Here the target was the Roadblock/LAMTOR2 domain-containing protein from Agaricomycetes, and the binder was an antibody variable fragment, with a heavy chain (HC) and a light chain (LC) each numbered straight through from its first residue.

The target sequence read: MTDTAPARSSFVPPNSSSTNNAPTSADISPELTQTLSMLSTHRSVLGYILLAHPMHSTGVSIIRSSGVVFDGDSGKKYAGMIAKIIETVREGVEEIGEEDEVKFMRIRTKRHEIMISPDDKYLLAVLHDPSS

The starting binder, our reference, read: VH: QVQLQQSDAELVKPGASVKISCKASGYTSDSYSIHWVKQKPEQGLEWIGYISLSDGDAKYNEKFKGKATLTADKSSSTAYMQLNSLTSEDSAVYFCKMIYEPYWGQGTTLTVSS VL: DIVMTQSQKFMSTSLGNRVSVTCKASQNVIDLLAWFQQKPGQSPKTLIYSASTRNSGVPDRFTGSGSGTDFTLTINNVQSEDLAEYFCQQLRFLPLTFGGGTKLEIK

Structure prediction before any mutation:
């Protein structure tokens, strides 16, 4: 996922798998840690996945995840999908609006709802059951 | 091709502790969890818990809190389950598994002798 | 804890027949359900996940169906190698509970 703000000064080159600038699980604030913990206990939440926001070449930069739905290869597939969706919507919003940016996205499918909350460092995606 | 290799069968006395290992090989992701399952013939299958190899976070069935401790060594792709204060009720076959992969470990038989 | 009930503990059938193994959850688990096969003396093998998705290498005569609380594993054209015990497991809420199992015997 790439932050397309006009000043891309926080951009890390795509091919660096060992970059020291990319967020890690150790960089998560206490506030975010508490939020993630509360999400993992909520009965309607099937899981969450926290991605690094920086523009990386791999398409998958999972910092933390919870819930069986995001385990292993399933988590990687979701991460790739989320990154692609956010990048596409970001490009569209910027094309329409002057320096506008996505703050929150909710995607309701037939079975689930995916809520995506990007910020400067992270993309947080939560999969939940809206009917519960 | 993913394979899960468990440590050998154990015969132990009541009150002892045992540590069962589960080594993953052939998996291309380091973002997976190892789940542990207990099987007794009369009681079926019980989920014990899982441990994430990505960050070492473990979740437990409340029934097994205090009985089981899950750890992992990411560098060797090995998960461990320690069972404490063993009684005859702990005699069972213990499996490790990944959720979405077909592969279960071969099982480790634990016998707590009377 | 979510109770997973497989009301049929034993089933007996003949080669070529169609059998259905049922599994009922005490609460809605959406499609977060897996089916396992355990042949005598062997460790279990995951057949189906997400209620209906066959794992690689699983013959297409095995089909999973259902959502919510009622799930079915159907085995068409039963073969001799299908002699096994079949378990369901819900994957929505911790602890990830299993059904009691259904043993399939082949006459």

Every structure and every binding outcome I describe came from a computer model; none was measured.

The first variant carried three replacements: HC Ile99Leu, HC Glu101Ser and LC Ile30Leu. This triple variant was predicted to bind less strongly than the reference, so the starting design stayed in place. In the reference, HC Ile99 (CDR-H3) packed on target Val68, HC Glu101 (CDR-H3) sat near the like-charged target Asp73, and LC Ile30 (CDR-L1) packed on target Leu46 and Asp129. The model placed none of the new side chains with confidence, so the contacts didn't explain the loss.

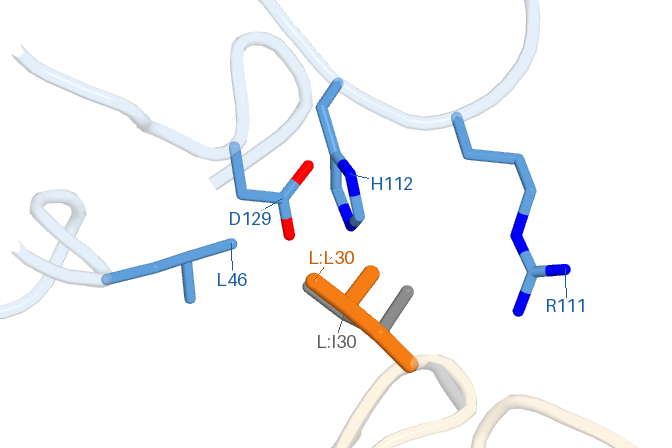
LC Ile30Leu laid onto the earlier design's pose, near target Leu46 and Asp129, with the old side chain gray, the new one orange and the target blue. In every panel, a dashed line is a polar contact in that particular model; only those that persist from model to model count as bonds in the text.

Next came HC Ser31Gly, LC Ile30Phe and LC Phe93Gly. Comment attached to this set: it seemed to hurt binding, by prediction, and the reference was unchanged. HC Ser31 (CDR-H1) had shared a backbone-to-backbone hydrogen bond with target Gly72, LC Ile30 had packed on target Leu46 and Asp129, and LC Phe93 (CDR-L3) had packed on target Arg43. The new contacts were uncertain. Gly has no side chain, so losing the Arg43 packing may have contributed.

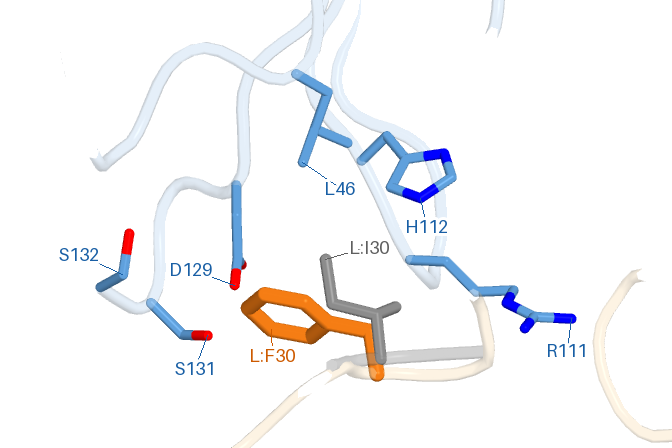
LC Ile30Phe laid onto the earlier design's pose, near target Leu46 and Asp129.

The third variant combined HC Tyr27His, LC Asp31Gln and LC Phe93Gln. As for these replacements, the binder ended up with worse predicted binding, and the reference held. HC Tyr27 (CDR-H1) had used its side chain to hydrogen-bond the backbone of target Asp73, LC Asp31 (CDR-L1) had formed a salt bridge with target Arg111, and LC Phe93 had packed on target Arg43. No reliable placement emerged for the newcomers. Gln is neutral, so it could not have kept the salt bridge, a plausible part of the loss.

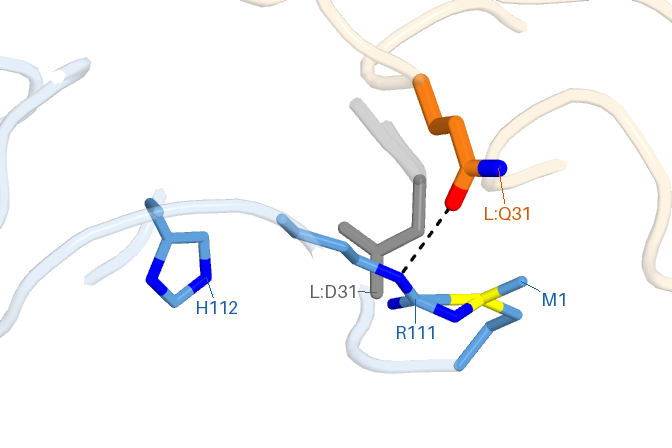
LC Asp31Gln near target Arg111 and His112.

Then we had HC Ser29Gln, HC Ser31Asn and LC Arg92Ile. What this trio did to predicted binding was weaken it, so the reference stayed. HC Ser29 (CDR-H1) had packed on target Lys76, and HC Ser31 had paired backbone to backbone with target Gly72. LC Arg92 (CDR-L3) had done more: a salt bridge with target Asp129, a hydrogen bond to target Ser132 and packing on target Leu46. The new poses were unclear, but Ile carries no charge and probably gave up the Asp129 salt bridge.

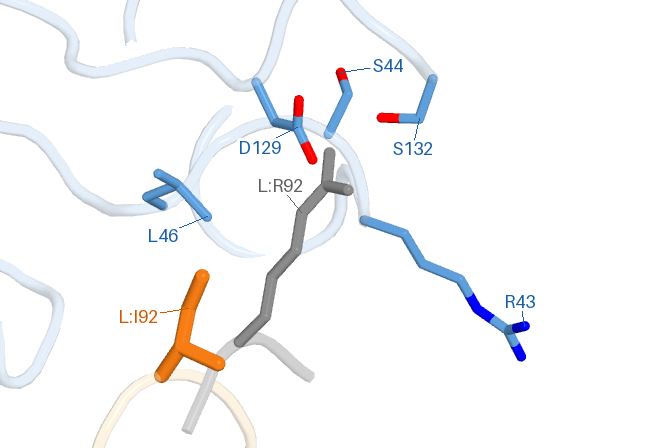
LC Arg92Ile near target Leu46, Asp129 and Ser132.

The next variant held HC Tyr50His, HC Tyr100Lys and LC Leu32Phe. Honestly, it looked like a step backward in the predictions, and the reference was kept. HC Tyr50 (CDR-H2) had made only marginal contact with target Gly67. HC Tyr100 (CDR-H3) had hydrogen-bonded the backbone of target Val68 through its side chain and packed on target Ser74, while LC Leu32 (CDR-L1) had packed on target Val69. With no trustworthy view of the new side chains, the contacts couldn't say which replacement did the harm.

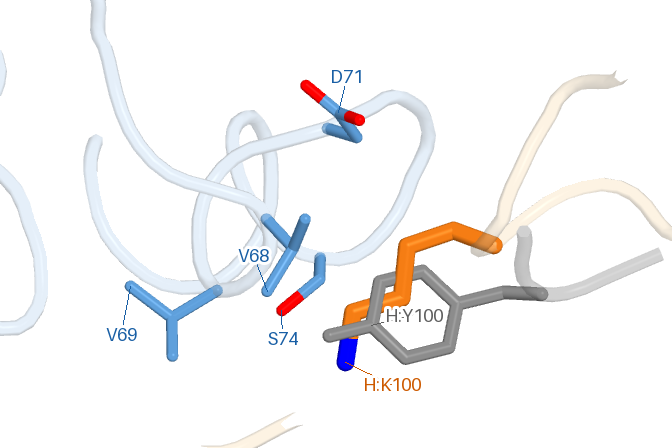
HC Tyr100Lys near target Val68, Val69, Asp71 and Ser74.

After that came HC Glu101Trp, LC Ile30Met and LC Arg92Ser. The model expected this variant to bind less strongly, and the reference remained. HC Glu101 had sat near target Asp73, LC Ile30 had packed on target Leu46 and Asp129, and LC Arg92 had bridged to target Asp129. The replacements' contacts could not be pinned down. Ser is short and uncharged, so it likely could not replace Arg's salt bridge.

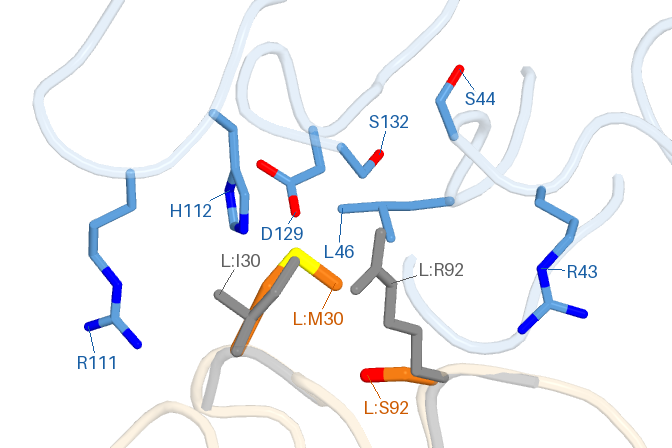
LC Ile30Met and LC Arg92Ser laid onto the earlier design's pose, near target Leu46, Asp129 and Ser132.

We then looked at HC Tyr100Phe, LC Arg92Thr and LC Phe93Trp. Comment attached to this variant: it seemed to hurt predicted binding, leaving the reference as it was. HC Tyr100 had bonded to the backbone of target Val68, LC Arg92 had bridged to target Asp129, and LC Phe93 had packed on target Arg43. The model was unsure where the new side chains went. Thr, being neutral, probably lost the Asp129 salt bridge; the other two replacements could have mattered as well.

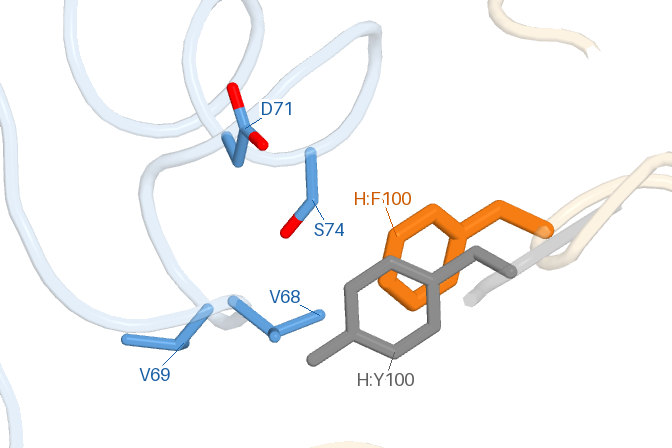
HC Tyr100Phe near target Val68, Val69, Asp71 and Ser74.

The following variant brought in HC Asp55Met, LC Ile30Val and LC Leu91Val. As for this set, the binder ended up with worse predicted binding, and the reference carried on. HC Asp55 (CDR-H2) and LC Leu91 (CDR-L3) had only grazed target Arg64 and Val68, respectively, whereas LC Ile30 had packed on target Leu46 and Asp129. The new contacts stayed unresolved. Val is smaller than Ile, so it may have filled the space beside Leu46 less well.

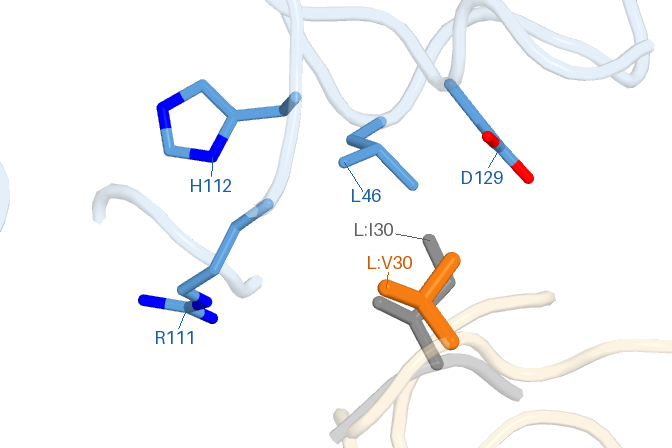
LC Ile30Val near target Leu46 and Asp129.

LC Ile30Val appeared again in the next variant, now with HC Ser31Asn and HC Ala58Thr. What these replacements did to predicted binding was weaken it, so the reference did not move. HC Ala58 (CDR-H2) had no steady target contact to lose. HC Ser31's bond to target Gly72 ran between backbones, so a new side chain need not have broken it. The Asn pose was uncertain, and the contacts left the result unexplained.

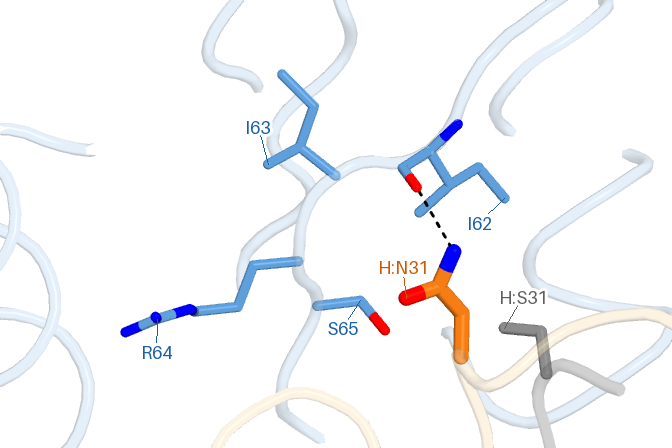
HC Ser31Asn near target Ile62, Ile63, Arg64 and Ser65.

Then came HC Ser52Lys, LC Ile30Leu and LC Asp31Glu. Honestly, this variant looked like a large improvement in the predictions, and it became the new reference. HC Ser52 (CDR-H2) had no steady contact before; Lys52 hydrogen-bonded target Ser65, including its backbone. LC Leu30 kept the packing on target Leu46 and Asp129. LC Glu31 still packed on target Arg111 and added packing and a hydrogen bond at target His112, though the Arg111 salt bridge was no longer seen. Lys is much longer than Ser, which may explain the new reach to Ser65, but the three replacements' shares could not be separated.

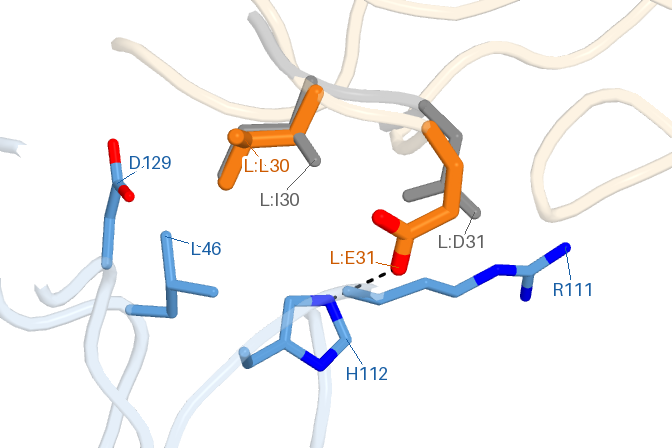
LC Ile30Leu and LC Asp31Glu near target Leu46, Arg111, His112 and Asp129.

Against that new reference we had HC Tyr100Ala, LC Ser50Glu and LC Leu96Ile. This variant was predicted to bind much less strongly, so the reference stayed. HC Tyr100 had hydrogen-bonded the backbone of target Val68 and packed on target Asp71 and Ser74. LC Ser50 (CDR-L2) and LC Leu96 (CDR-L3) had made only slight contact with target Arg111 and Val68, respectively. The new poses were not dependable, but Ala is so small that it probably lost most of Tyr100's contacts.

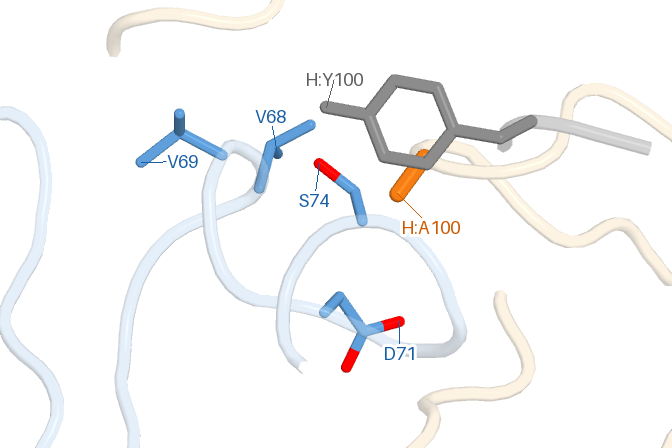
HC Tyr100Ala near target Val68, Val69, Asp71 and Ser74.

The next variant paired HC Ile99Leu and HC Glu101Ser again, now with LC Asn55His. Comment attached to this trio: it seemed to hurt predicted binding, and the reference was retained. HC Leu99 still packed on target Val68, HC Ser101 had no steady contact, and LC position 55 (CDR-L2) had none before or after. Removing HC Glu101 also removed a like charge near target Asp73, and some contacts appeared elsewhere, so the contact picture did not account for the loss.

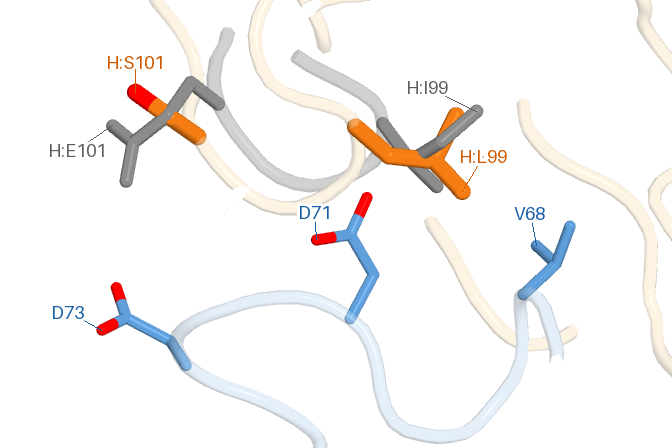
HC Ile99Leu and HC Glu101Ser near target Val68, Asp71 and Asp73.

We moved on to HC Ser31Gln, HC Tyr100Arg and LC Ser52Asp. As for this variant, the binder ended up with better predicted binding, and it became the reference. HC Gln31 kept the backbone pairing with target Gly72, and its side chain packed on target Ile62 and hydrogen-bonded its backbone. HC Arg100 gave up Tyr's bond to the backbone of target Val68 but packed on target Val68, Val69 and Ser74. LC Asp52 (CDR-L2) formed a salt bridge with target Arg111, where Ser had made only slight contact; that pairing of opposite charges may have helped, though no replacement was tested alone.

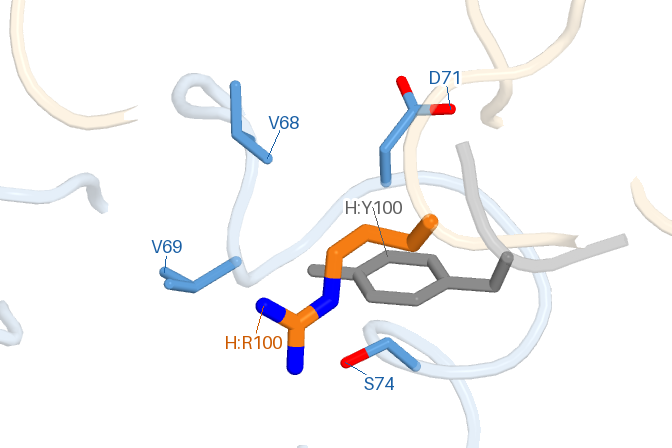
HC Tyr100Arg near target Val68, Val69, Asp71 and Ser74.

Next were HC Asp55Asn, LC Leu32Phe and LC Asp52Leu. What this set did to predicted binding was weaken it greatly, so the reference stood. HC Asn55 stayed on the fringe near target Arg64, and LC Phe32 kept target Leu46 while adding target Val69. LC Leu52, uncharged, lost the salt bridge with target Arg111, a likely contributor, even though LC Glu31 picked up one of its own there. HC Glu101 also lost contacts with target Asp73 and Ser74.

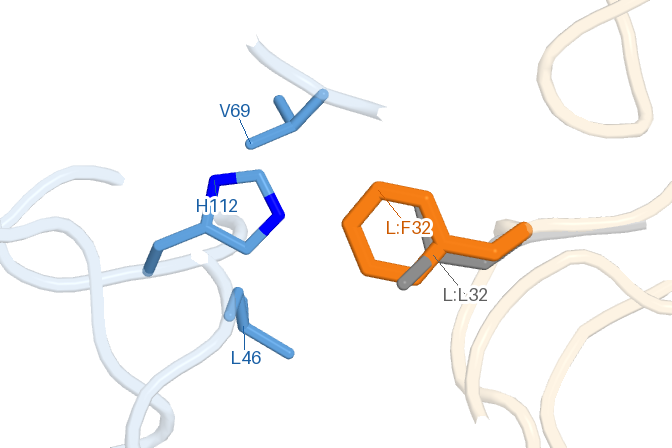
LC Leu32Phe near target Leu46, Val69 and His112.

Then we had HC Ser33Thr, HC Lys59Leu and LC Phe93Leu. Honestly, this looked like a large step backward in the predictions, and the reference was unchanged. HC Ser33 (CDR-H1) had hydrogen-bonded target Asp71 through both backbone and side chain, LC Phe93 had packed on target Arg43, and HC Lys59 (CDR-H2) had no steady contact. The new arrangement was uncertain. Thr keeps the hydroxyl but adds bulk, which may have disturbed the Asp71 contact.

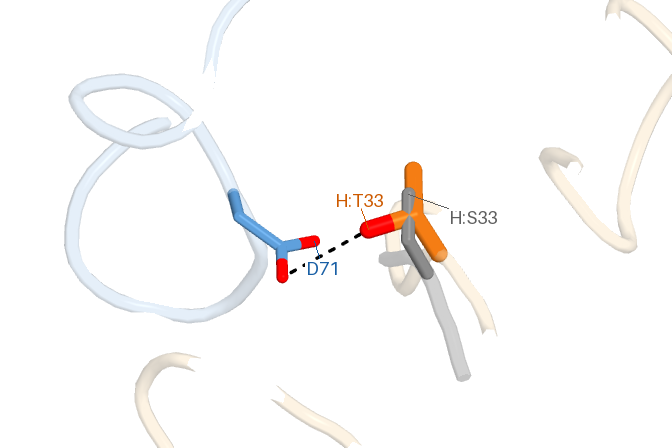
HC Ser33Thr near target Asp71.

The variant after that carried HC Arg100Tyr, LC Leu32Val and LC Ser50His. The prediction was that it would bind less strongly, and the reference held. HC Tyr100 recovered the bond to the backbone of target Val68 and packed on target Asp71 and Ser74, but HC Glu101 lost its contacts with target Asp73. LC His50 still made only slight contact. LC Val32 packed on target Val69 instead of Leu46; Val is smaller than Leu, which may have cost it that contact.

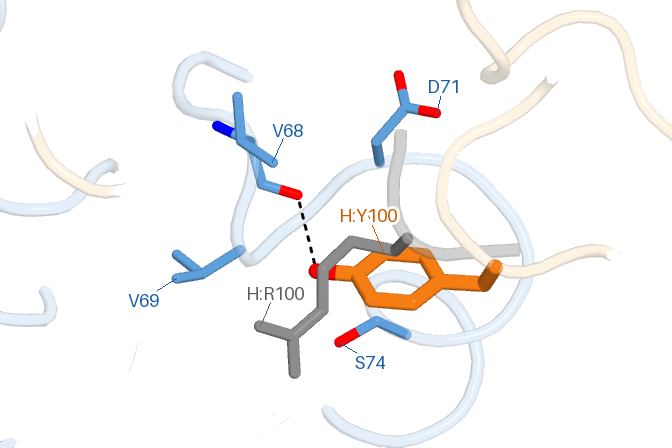
HC Arg100Tyr near target Val68, Val69, Asp71 and Ser74.

Another variant brought together HC Lys52His, HC Lys59Arg and LC Leu32Tyr. Comment attached to this one: it seemed to hurt predicted binding badly, so the reference stayed. HC Lys52 had hydrogen-bonded the backbone of target Ser65, LC Leu32 had packed on target Leu46, and HC Lys59 had no steady contact. The new side chains had no settled positions. His is shorter than Lys and may not have reached Ser65.

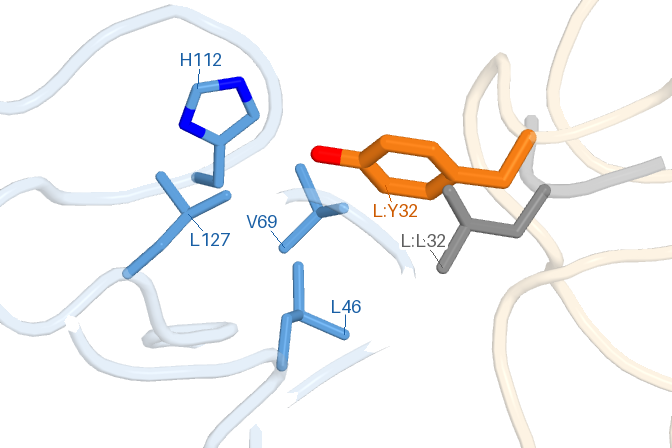
LC Leu32Tyr near target Leu46, Val69 and His112.

That left the variant with HC Ser31Gln, HC Tyr100Arg and LC Ser52Asp, built on the earlier HC Ser52Lys, LC Ile30Leu and LC Asp31Glu, as the overall best, predicted to bind far more strongly than the start: VH: QVQLQQSDAELVKPGASVKISCKASGYTSDQYSIHWVKQKPEQGLEWIGYIKLSDGDAKYNEKFKGKATLTADKSSSTAYMQLNSLTSEDSAVYFCKMIREPYWGQGTTLTVSS VL: DIVMTQSQKFMSTSLGNRVSVTCKASQNVLELLAWFQQKPGQSPKTLIYSADTRNSGVPDRFTGSGSGTDFTLTINNVQSEDLAEYFCQQLRFLPLTFGGGTKLEIK

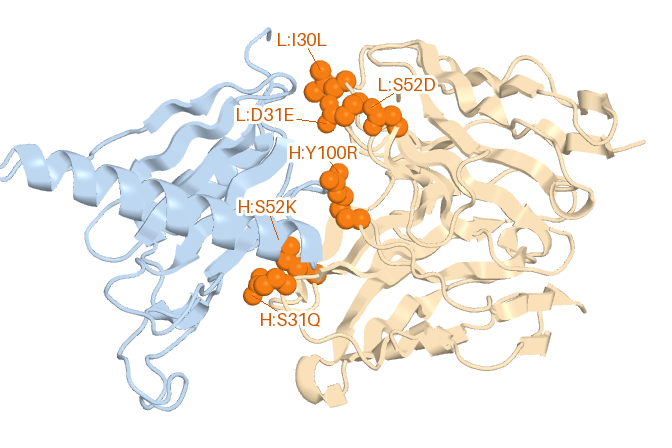
The whole final complex, with the target pale blue, the binder pale orange and the side chains that differ from the start as orange spheres.

So what did this target want? On the heavy chain, the predictions favored a long Lys at 52 to reach target Ser65, Gln at 31 beside target Ile62, and the original Ser at 33 facing target Asp71. At HC 100 they leaned toward Arg, packed along target Val68 and Val69; Tyr served in the earlier references, while Ala, Phe and Lys sat in weaker variants. HC Glu101 was best left alone, although its closeness to target Asp73 made that hard to explain.

On the light chain, they favored acids at 31 and 52 near target Arg111, Arg at 92 for target Asp129, Phe at 93 against target Arg43, and Leu at 32 near target Leu46. Leu at 30 was less clear, since it appeared in a weaker variant as well as in the best design. The things to avoid were neutral side chains at 31, 52 and 92, and Val or aromatic residues at 30 and 32. Because the replacements always came in threes, each of these remained a lean in the predictions, not a proven rule.